Designing a minibinder against ribosomal protein eL31

The target is eL31, a protein of the large subunit of the eukaryotic ribosome. The site is a largely helical surface, with adjoining strand and loop residues, where hydrophobic side chains lie among positively charged ones.

Target sequence: MAPAKKGGEKKKGRSAINEVVTREYTINIHKRIHGIGFKKRAPRALKEIRKFAVKEMRTPDVRIDTRLNKAVWAKGIRNVPYRIRVRLSRKRNEDEDSPNKLYTLVTYVPVTNYKGLQTVNVDEN

Starting binder, a helical miniprotein of 88 residues: SEEEERLLRMYGRRLERLLRRFREYVEAGGGDEKELDELISELALLYTTILILEVKDVKEQYRKIREVLRRFSRNKDARDRLEHIESQ

Here is the predicted structure of the unmutated complex.
């Protein structure tokens, strides 16, 4: 009796087309907003986070979570975090107004220490 | 352009859905501070998104957003955002 294929059976599709995928990144905000006027830093930080997500997830439709927006603005428009940990989740788009079938949700990951944090894949439950 | 018109329709529709949720909140009695905070946080995000995408022809949308923030200005997040918006 060989029930066998548990665990050893790799899905070939895991590598190629991951319509739904989630990854965590640490974004260096300070480098990305260098030289921007003080009154524009928080909006610009969010604009740069959006650009990062478009590039990494290859979706033009990016939606920022409210907690992330709040975290960037938490100390006023001028005092944005130097780094921020985010989770990028690419999901199916059900909105008829959008020509894109996929969108990316960018969520805030609270951390107290950025030392040693790397880009990781996050398995969905 | 066509893309600009699409963005305006998309975010205009999202705003109208959010405004409906504010009306429902008021009609239900309006006592849930957690629900109000969530609604205000979503409105603040929508404003920021319209701003950073440089969506055009949004005078009416900004007027509606500002009006709601003023209505709920006892909420700290609403007041903080209103002060920023009005300082521009």
């Amino acid at each position: 009796m060989a029930p066998a294929k548990k665990g050893g059976e790799k899905k070939k599709g895991r590598s190629a087309i991951n319509e739904v995928v989630t990854r965590e990144y640490t974004i260096n905000i300070h480098k990305r907003i260098h030289g921007i006027g003080f009154k524009k830093r928080a909006p610009r930080a969010l604009k740069e986070i959006r650009k990062f997500a478009v590039k990494e997830m290859r979706t033009p439709d990016v939606r920022i979570d409210t907690r992330l927006n709040k975290a960037v603005w938490a100390k006023g428009i001028r005092n944005v975090p130097y780094r921020i940990r985010v989770r990028l989740s690419r999901k199916r788009n059900e909105d008829e107004d959008s020509p894109n079938k996929l969108y990316t949700l960018v969520t805030y990951v609270p951390v107290t220490n950025y030392k040693g944090l790397q880009t990781v894949n996050v398995d969905e439950n | 352009s066509e893309e600009e018109e699409r963005l305006l329709r998309m975010y205009g529709r999202r705003l109208e859905r959010l405004l409906r949720r504010f009306r429902e909140y008021v009609e239900a009695g309006g006592g849930d501070e957690k629900e109000l905070d969530e609604l205000i946080s979503e409105l603040a995000l929508l404003y920021t998104t319209i701003l950073i995408l440089e969506v055009k022809d949004v005078k009416e949308q900004y007027r509606k957003i500002r009006e709601v923030l003023r209505r709920f200005s006892r909420n700290k997040d609403a007041r903080d955002r209103l002060e920023h918006i009005e300082s521009q």

The starting binder meets the site mainly through helices 2 and 4, with further contacts from helix 1. Each step makes one mutation in the current lead, the best design so far, and is judged against it. All structures and effects on binding are a prediction model's estimates, presumably reasonable but not measured.

Step 1. Q: What does H84S, in helix 4 of the binder, do to the starting design? A: Predicted binding is reduced. His84 rests against the target's Trp73 and Ile77, and with serine there the model cannot place the binder reliably. Serine is probably too small to cover the surface that the histidine ring covers. His84 stays.

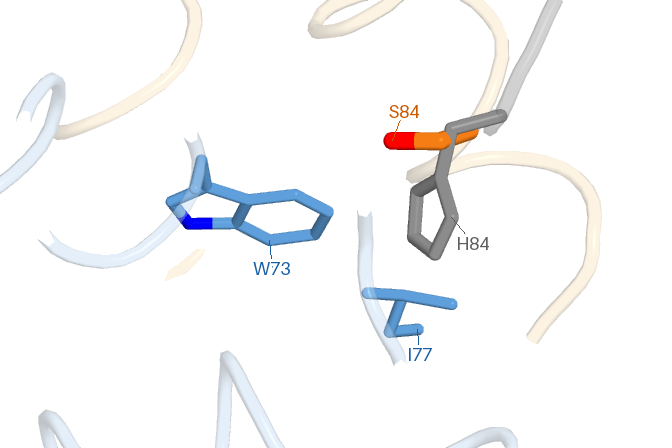
H84S laid onto the earlier pose, with the old side chain in gray, the new one in orange and the target's Trp73 and Ile77 in blue. These views use one predicted model apiece and draw its polar contacts as dashes; the text counts only contacts that most of the models share.

Step 2. Q: How does L53G, in helix 2, compare with the current lead? A: It ranks about the same. Leu53 lies against the target's Arg50, whereas glycine makes no lasting contact with the target, and the binder shifts position. This suggests that the leucine contact is worth little, or that the shift makes up for its loss. The starting design remains the current lead.

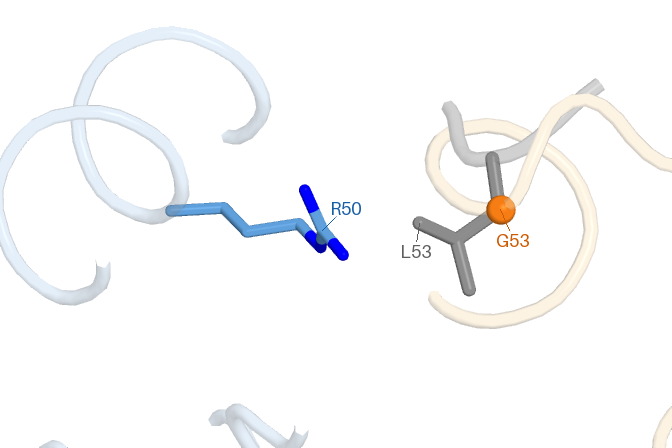
L53G, shown with the target's Arg50.

Step 3. Q: What happens with L53I at the same position? A: The variant is predicted to bind far worse. Where leucine meets the target's Arg50, its isomer leaves the model without a dependable arrangement for the complex. Isoleucine branches next to the backbone and may fit poorly at this helix end, though the contacts do not establish that. The mutation is dropped.

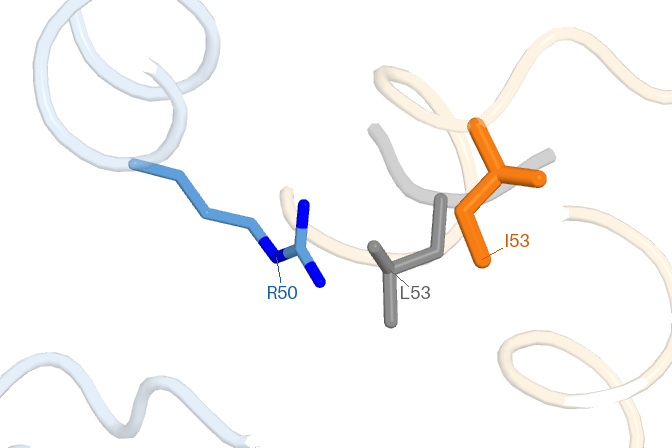
L53I, shown with the target's Arg50.

Step 4. Q: In helix 1, what is the effect of R6H? A: The design ranks worse. Arg6 touches the target's Pro99, away from the main site, and with histidine the binder's placement becomes uncertain. The shorter, mostly neutral side chain may lack a useful reach or charge. The current lead keeps Arg6.

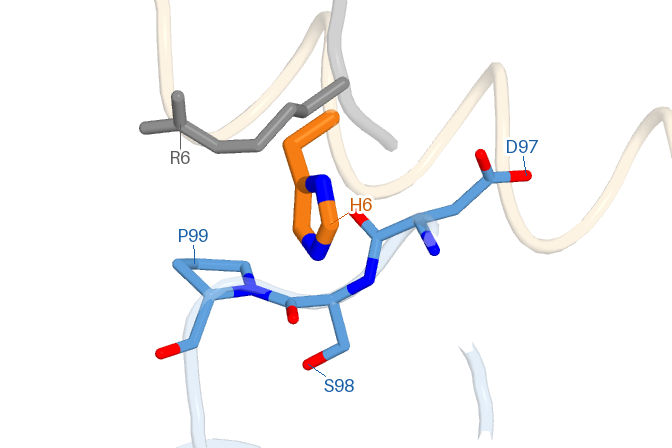
R6H laid onto the earlier pose, with the target's Asp97, Ser98 and Pro99.

Step 5. Q: Back in helix 2, how does L53Q fare? A: By the model, this variant is much less likely to bind. Leucine's contact with the target's Arg50 gives way to a complex with no trustworthy geometry. Glutamine suits helices and can accept a hydrogen bond from arginine, and even glycine is tolerated here, so the contacts do not explain so large a drop. The current lead stands.

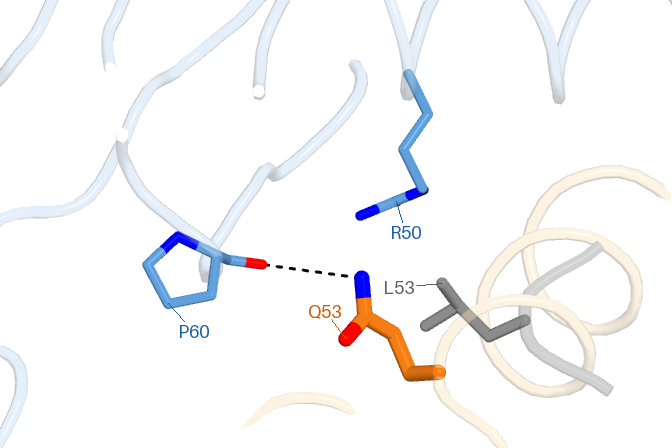
L53Q, shown with the target's Arg50 and Pro60.

Step 6. Q: What follows from M10R, in helix 1? A: Predicted binding is greatly reduced. Met10 only grazes the target's Asp95 and Ser98, and the arginine variant cannot be placed with confidence. A positive charge near an aspartate might look attractive, but it could also be repelled by the target's nearby Arg63 or disturb the binder's own packing. Neither explanation is certain, and Met10 is retained.

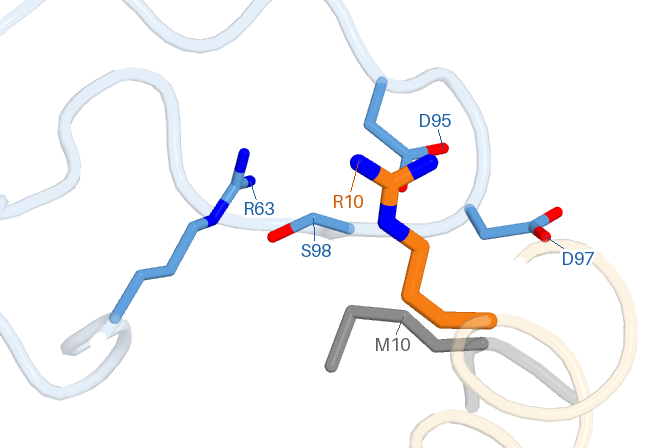
M10R laid onto the earlier pose, with the target's Arg63, Asp95, Asp97 and Ser98.

Step 7. Q: How does the design respond to L53D, in helix 2? A: Predicted binding is improved. Leucine simply leans on the target's Arg50, while aspartate forms a salt bridge with it. The binder also shifts, and its Thr48 gains a hydrogen bond to the target's Trp73. Negative charge is the likely advantage, since leucine, glycine, isoleucine and glutamine all lack it. L53D is carried forward in the current lead.

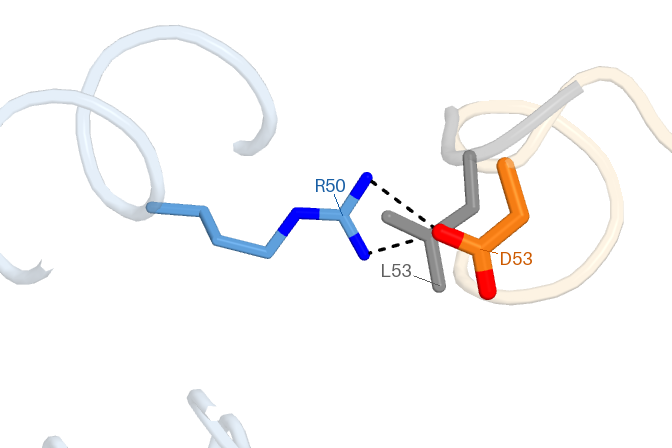
L53D, shown with the target's Arg50.

Step 8. Q: One residue earlier in helix 2, what does I52K do? A: It ranks far worse. In the current lead, Ile52 nestles against the target's Pro43, Lys47 and Arg50; with lysine, the model finds no convincing way to seat the binder. The mutation probably spoils a hydrophobic fit while bringing a positive charge up against basic neighbors. Ile52 is kept.

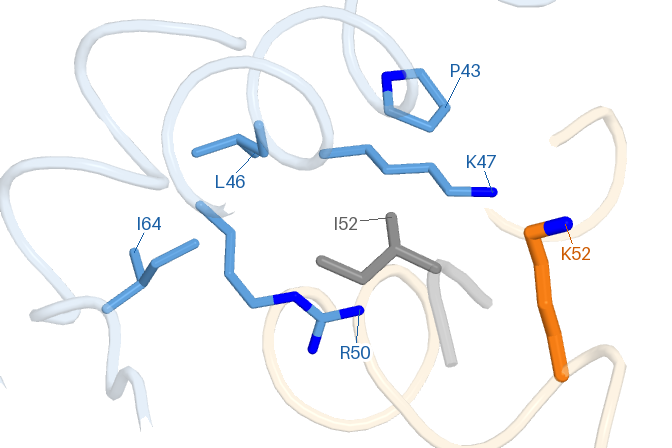
I52K laid onto the earlier pose, with the target's Pro43, Leu46, Lys47, Arg50 and Ile64.

Step 9. Q: In helix 4, what comes of R81I? A: The variant is predicted to bind more tightly. Both side chains lie against the target's Trp73, but isoleucine plausibly gives the ring a compact nonpolar partner while removing positive charge near a basic surface. Elsewhere, the backbone of binder Ala44 gains a hydrogen bond to target Asn69, binder His84 gains one to the backbone of target Lys39, and binder Ser87 now touches that lysine. Binder Ile52 loses contact with target Pro43. R81I joins L53D in the current lead.

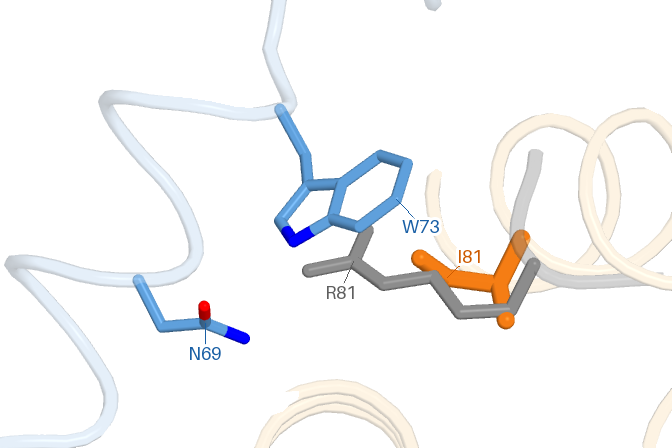
R81I, shown with the target's Asn69 and Trp73.

Step 10. Q: A turn further along helix 4, how does H84Y compare? A: This design is predicted to bind more weakly. Tyrosine keeps histidine's contacts with the target's Trp73 and Ile77 and adds Pro43, but the hydrogen bond to the backbone of target Lys39 disappears. Binder Ile52 also trades target Leu46 for Pro43. Taken with H84S, this suggests that histidine offers a combination of size and hydrogen-bond geometry that neither replacement matches. His84 stays.

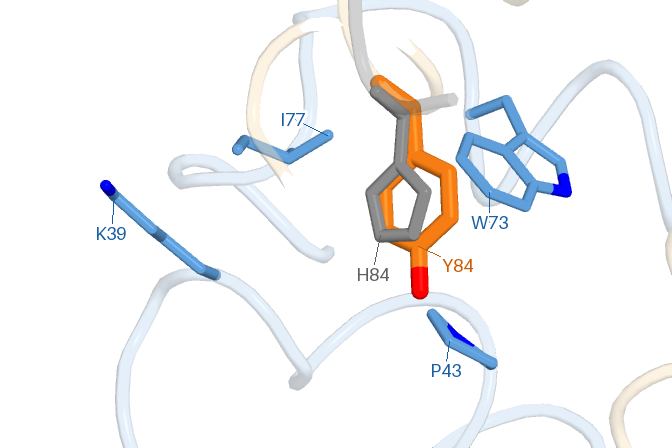
H84Y, shown with the target's Lys39, Pro43, Trp73 and Ile77.

Step 11. Q: What is the result of D80I, also in helix 4? A: The design ranks better. Asp80 only skims the target's Trp73, Ala74, Gly76 and Ile77, whereas isoleucine settles onto Ala74 and Gly76. This uncharged patch probably suits a hydrophobic side chain better than a carboxylate, which prefers to stay in water. Binder Glu83 gains contact with target Ile77, and binder His84 now packs against target Lys39, although binder Lys76 loses its hydrogen bond to the backbone of target Ala74. D80I is added to the current lead.

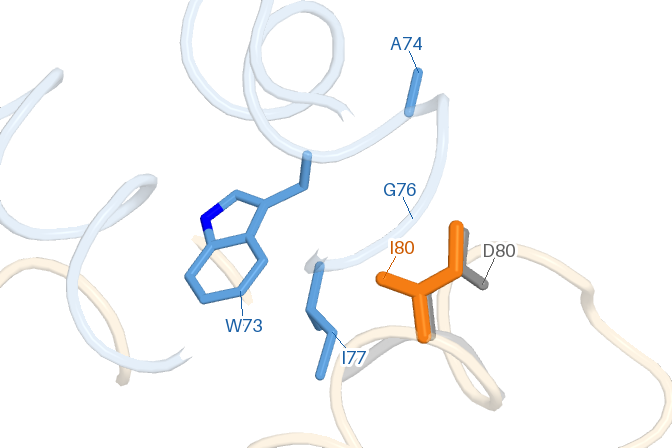
D80I, shown with the target's Trp73, Ala74, Gly76 and Ile77.

Step 12. Q: In helix 2, what does E38N do? A: Predicted binding is essentially unchanged. Glu38 brushes the target's Thr66, and the shorter, neutral asparagine has no consistent target contact. So marginal an interaction apparently costs little to lose. The mutation is not carried forward.

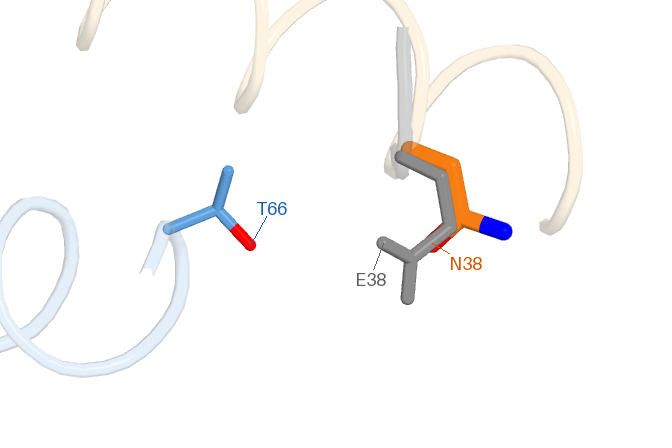
E38N, shown with the target's Thr66.

Step 13. Q: How does the charge reversal E42R, in helix 2, fare? A: It ranks about level with the current lead. Glutamate and arginine alike make only glancing contact with the target's Thr66. The position seems too peripheral for its charge to matter much, and Glu42 stays.

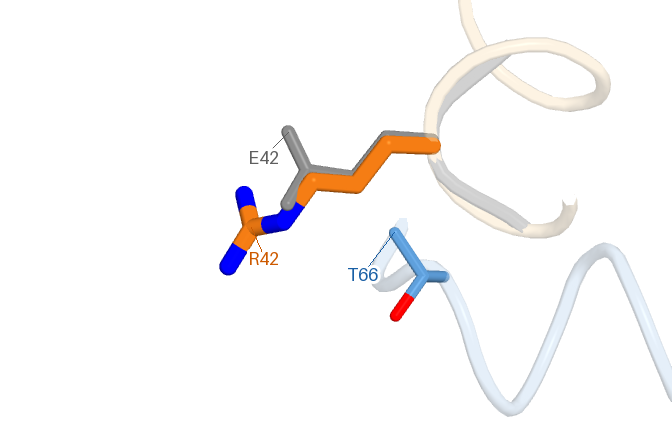
E42R, shown with the target's Thr66.

Step 14. Q: Near the end of helix 4, what is the effect of S87A? A: By the model, the variant is about as likely to bind as the current lead. Alanine sits against the target's Lys39 just as serine does, which suggests that this contact does not need the hydroxyl group. Ser87 is retained.

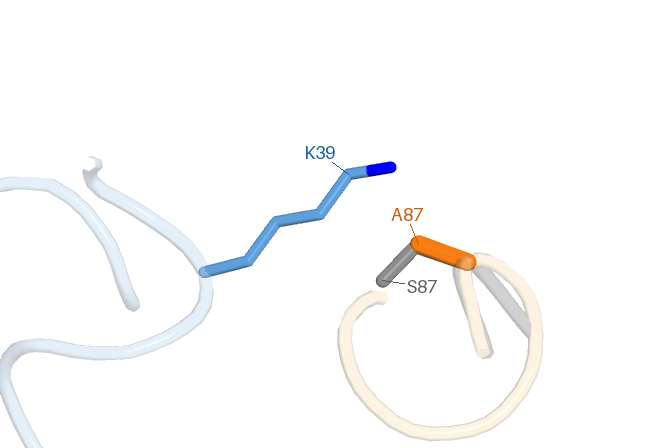
S87A, shown with the target's Lys39.

Step 15. Q: What happens with I81M, in helix 4? A: Predicted binding holds about steady. Methionine takes over isoleucine's contact with the target's Trp73. Since arginine ranks below isoleucine here, nonpolar character appears to matter more than exact shape. The current lead keeps Ile81.

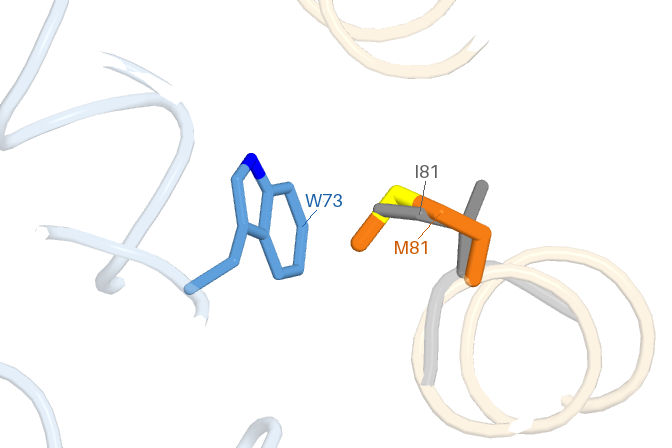
I81M, shown with the target's Trp73.

Step 16. Q: How does E42Q, in helix 2, compare with the current lead? A: It is predicted to bind about equally well. Glutamine, like glutamate, only just reaches the target's Thr66. Negative, positive and neutral side chains all rank alike here, as might be expected at the rim of an interface. The mutation is not adopted.

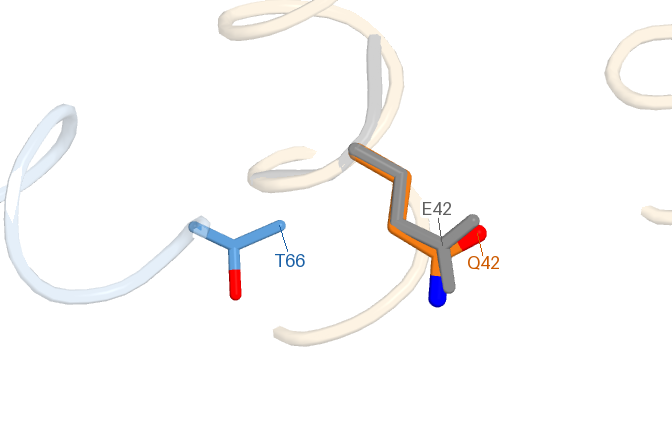
E42Q, shown with the target's Thr66.

The best design overall is the one from step 11, which carries L53D, R81I and D80I. It ranks far better than the starting design, and its interface is predicted with confidence.

Final sequence: SEEEERLLRMYGRRLERLLRRFREYVEAGGGDEKELDELISELALLYTTILIDEVKDVKEQYRKIREVLRRFSRNKDARIILEHIESQ

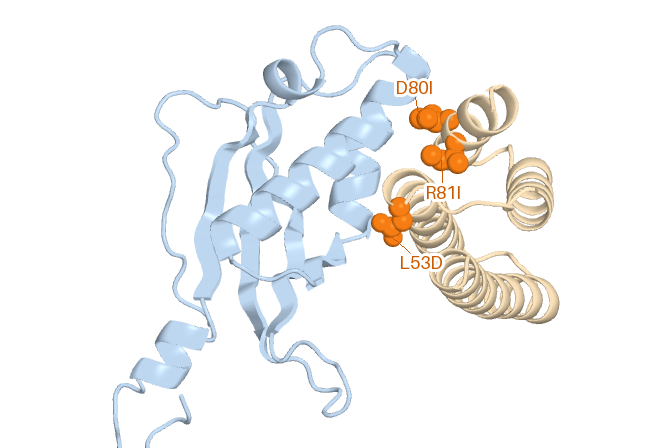
The whole final complex, with the target in pale blue, the binder in pale orange and the side chains that differ from the start as orange spheres.

Against this target, the predictions favor an interface carried by helices 2 and 4, with acidic side chains facing the target's basic ones. Binder Asp53 pairs with target Arg50, binder Glu54 with target Lys47, and binder Asp77 with target Lys70. Along helix 2, the hydrophobic Leu45, Leu51 and Ile52 cover a target surface that includes Ile64, Pro43 and Leu46. Binder Thr48 hydrogen-bonds to the target's Asn69 and Trp73, and the backbone of binder Ala44 also bonds to Asn69. Of these binder positions, only 52 and 53 are tested by mutation, so the roles of the others rest on the modelled structure alone.

On helix 4, the predictions favor isoleucine at position 80 against the target's Ala74 and Gly76, and isoleucine or methionine at 81 against its Trp73. Histidine is preferred at 84, where it lies on the target's Trp73 and Ile77 while hydrogen-bonding to the backbone of its Lys39. Binder positions 38, 42 and 87 tolerate the mutations tried, without gain.

The changes to avoid, by the model, are lysine at binder position 52, isoleucine or glutamine at 53, and serine or tyrosine at 84, along with a return to the charged Asp80 or Arg81. Histidine at 6 and arginine at 10 are also disfavored in the starting design, even though helix 1 is not among the main contacts of the final complex.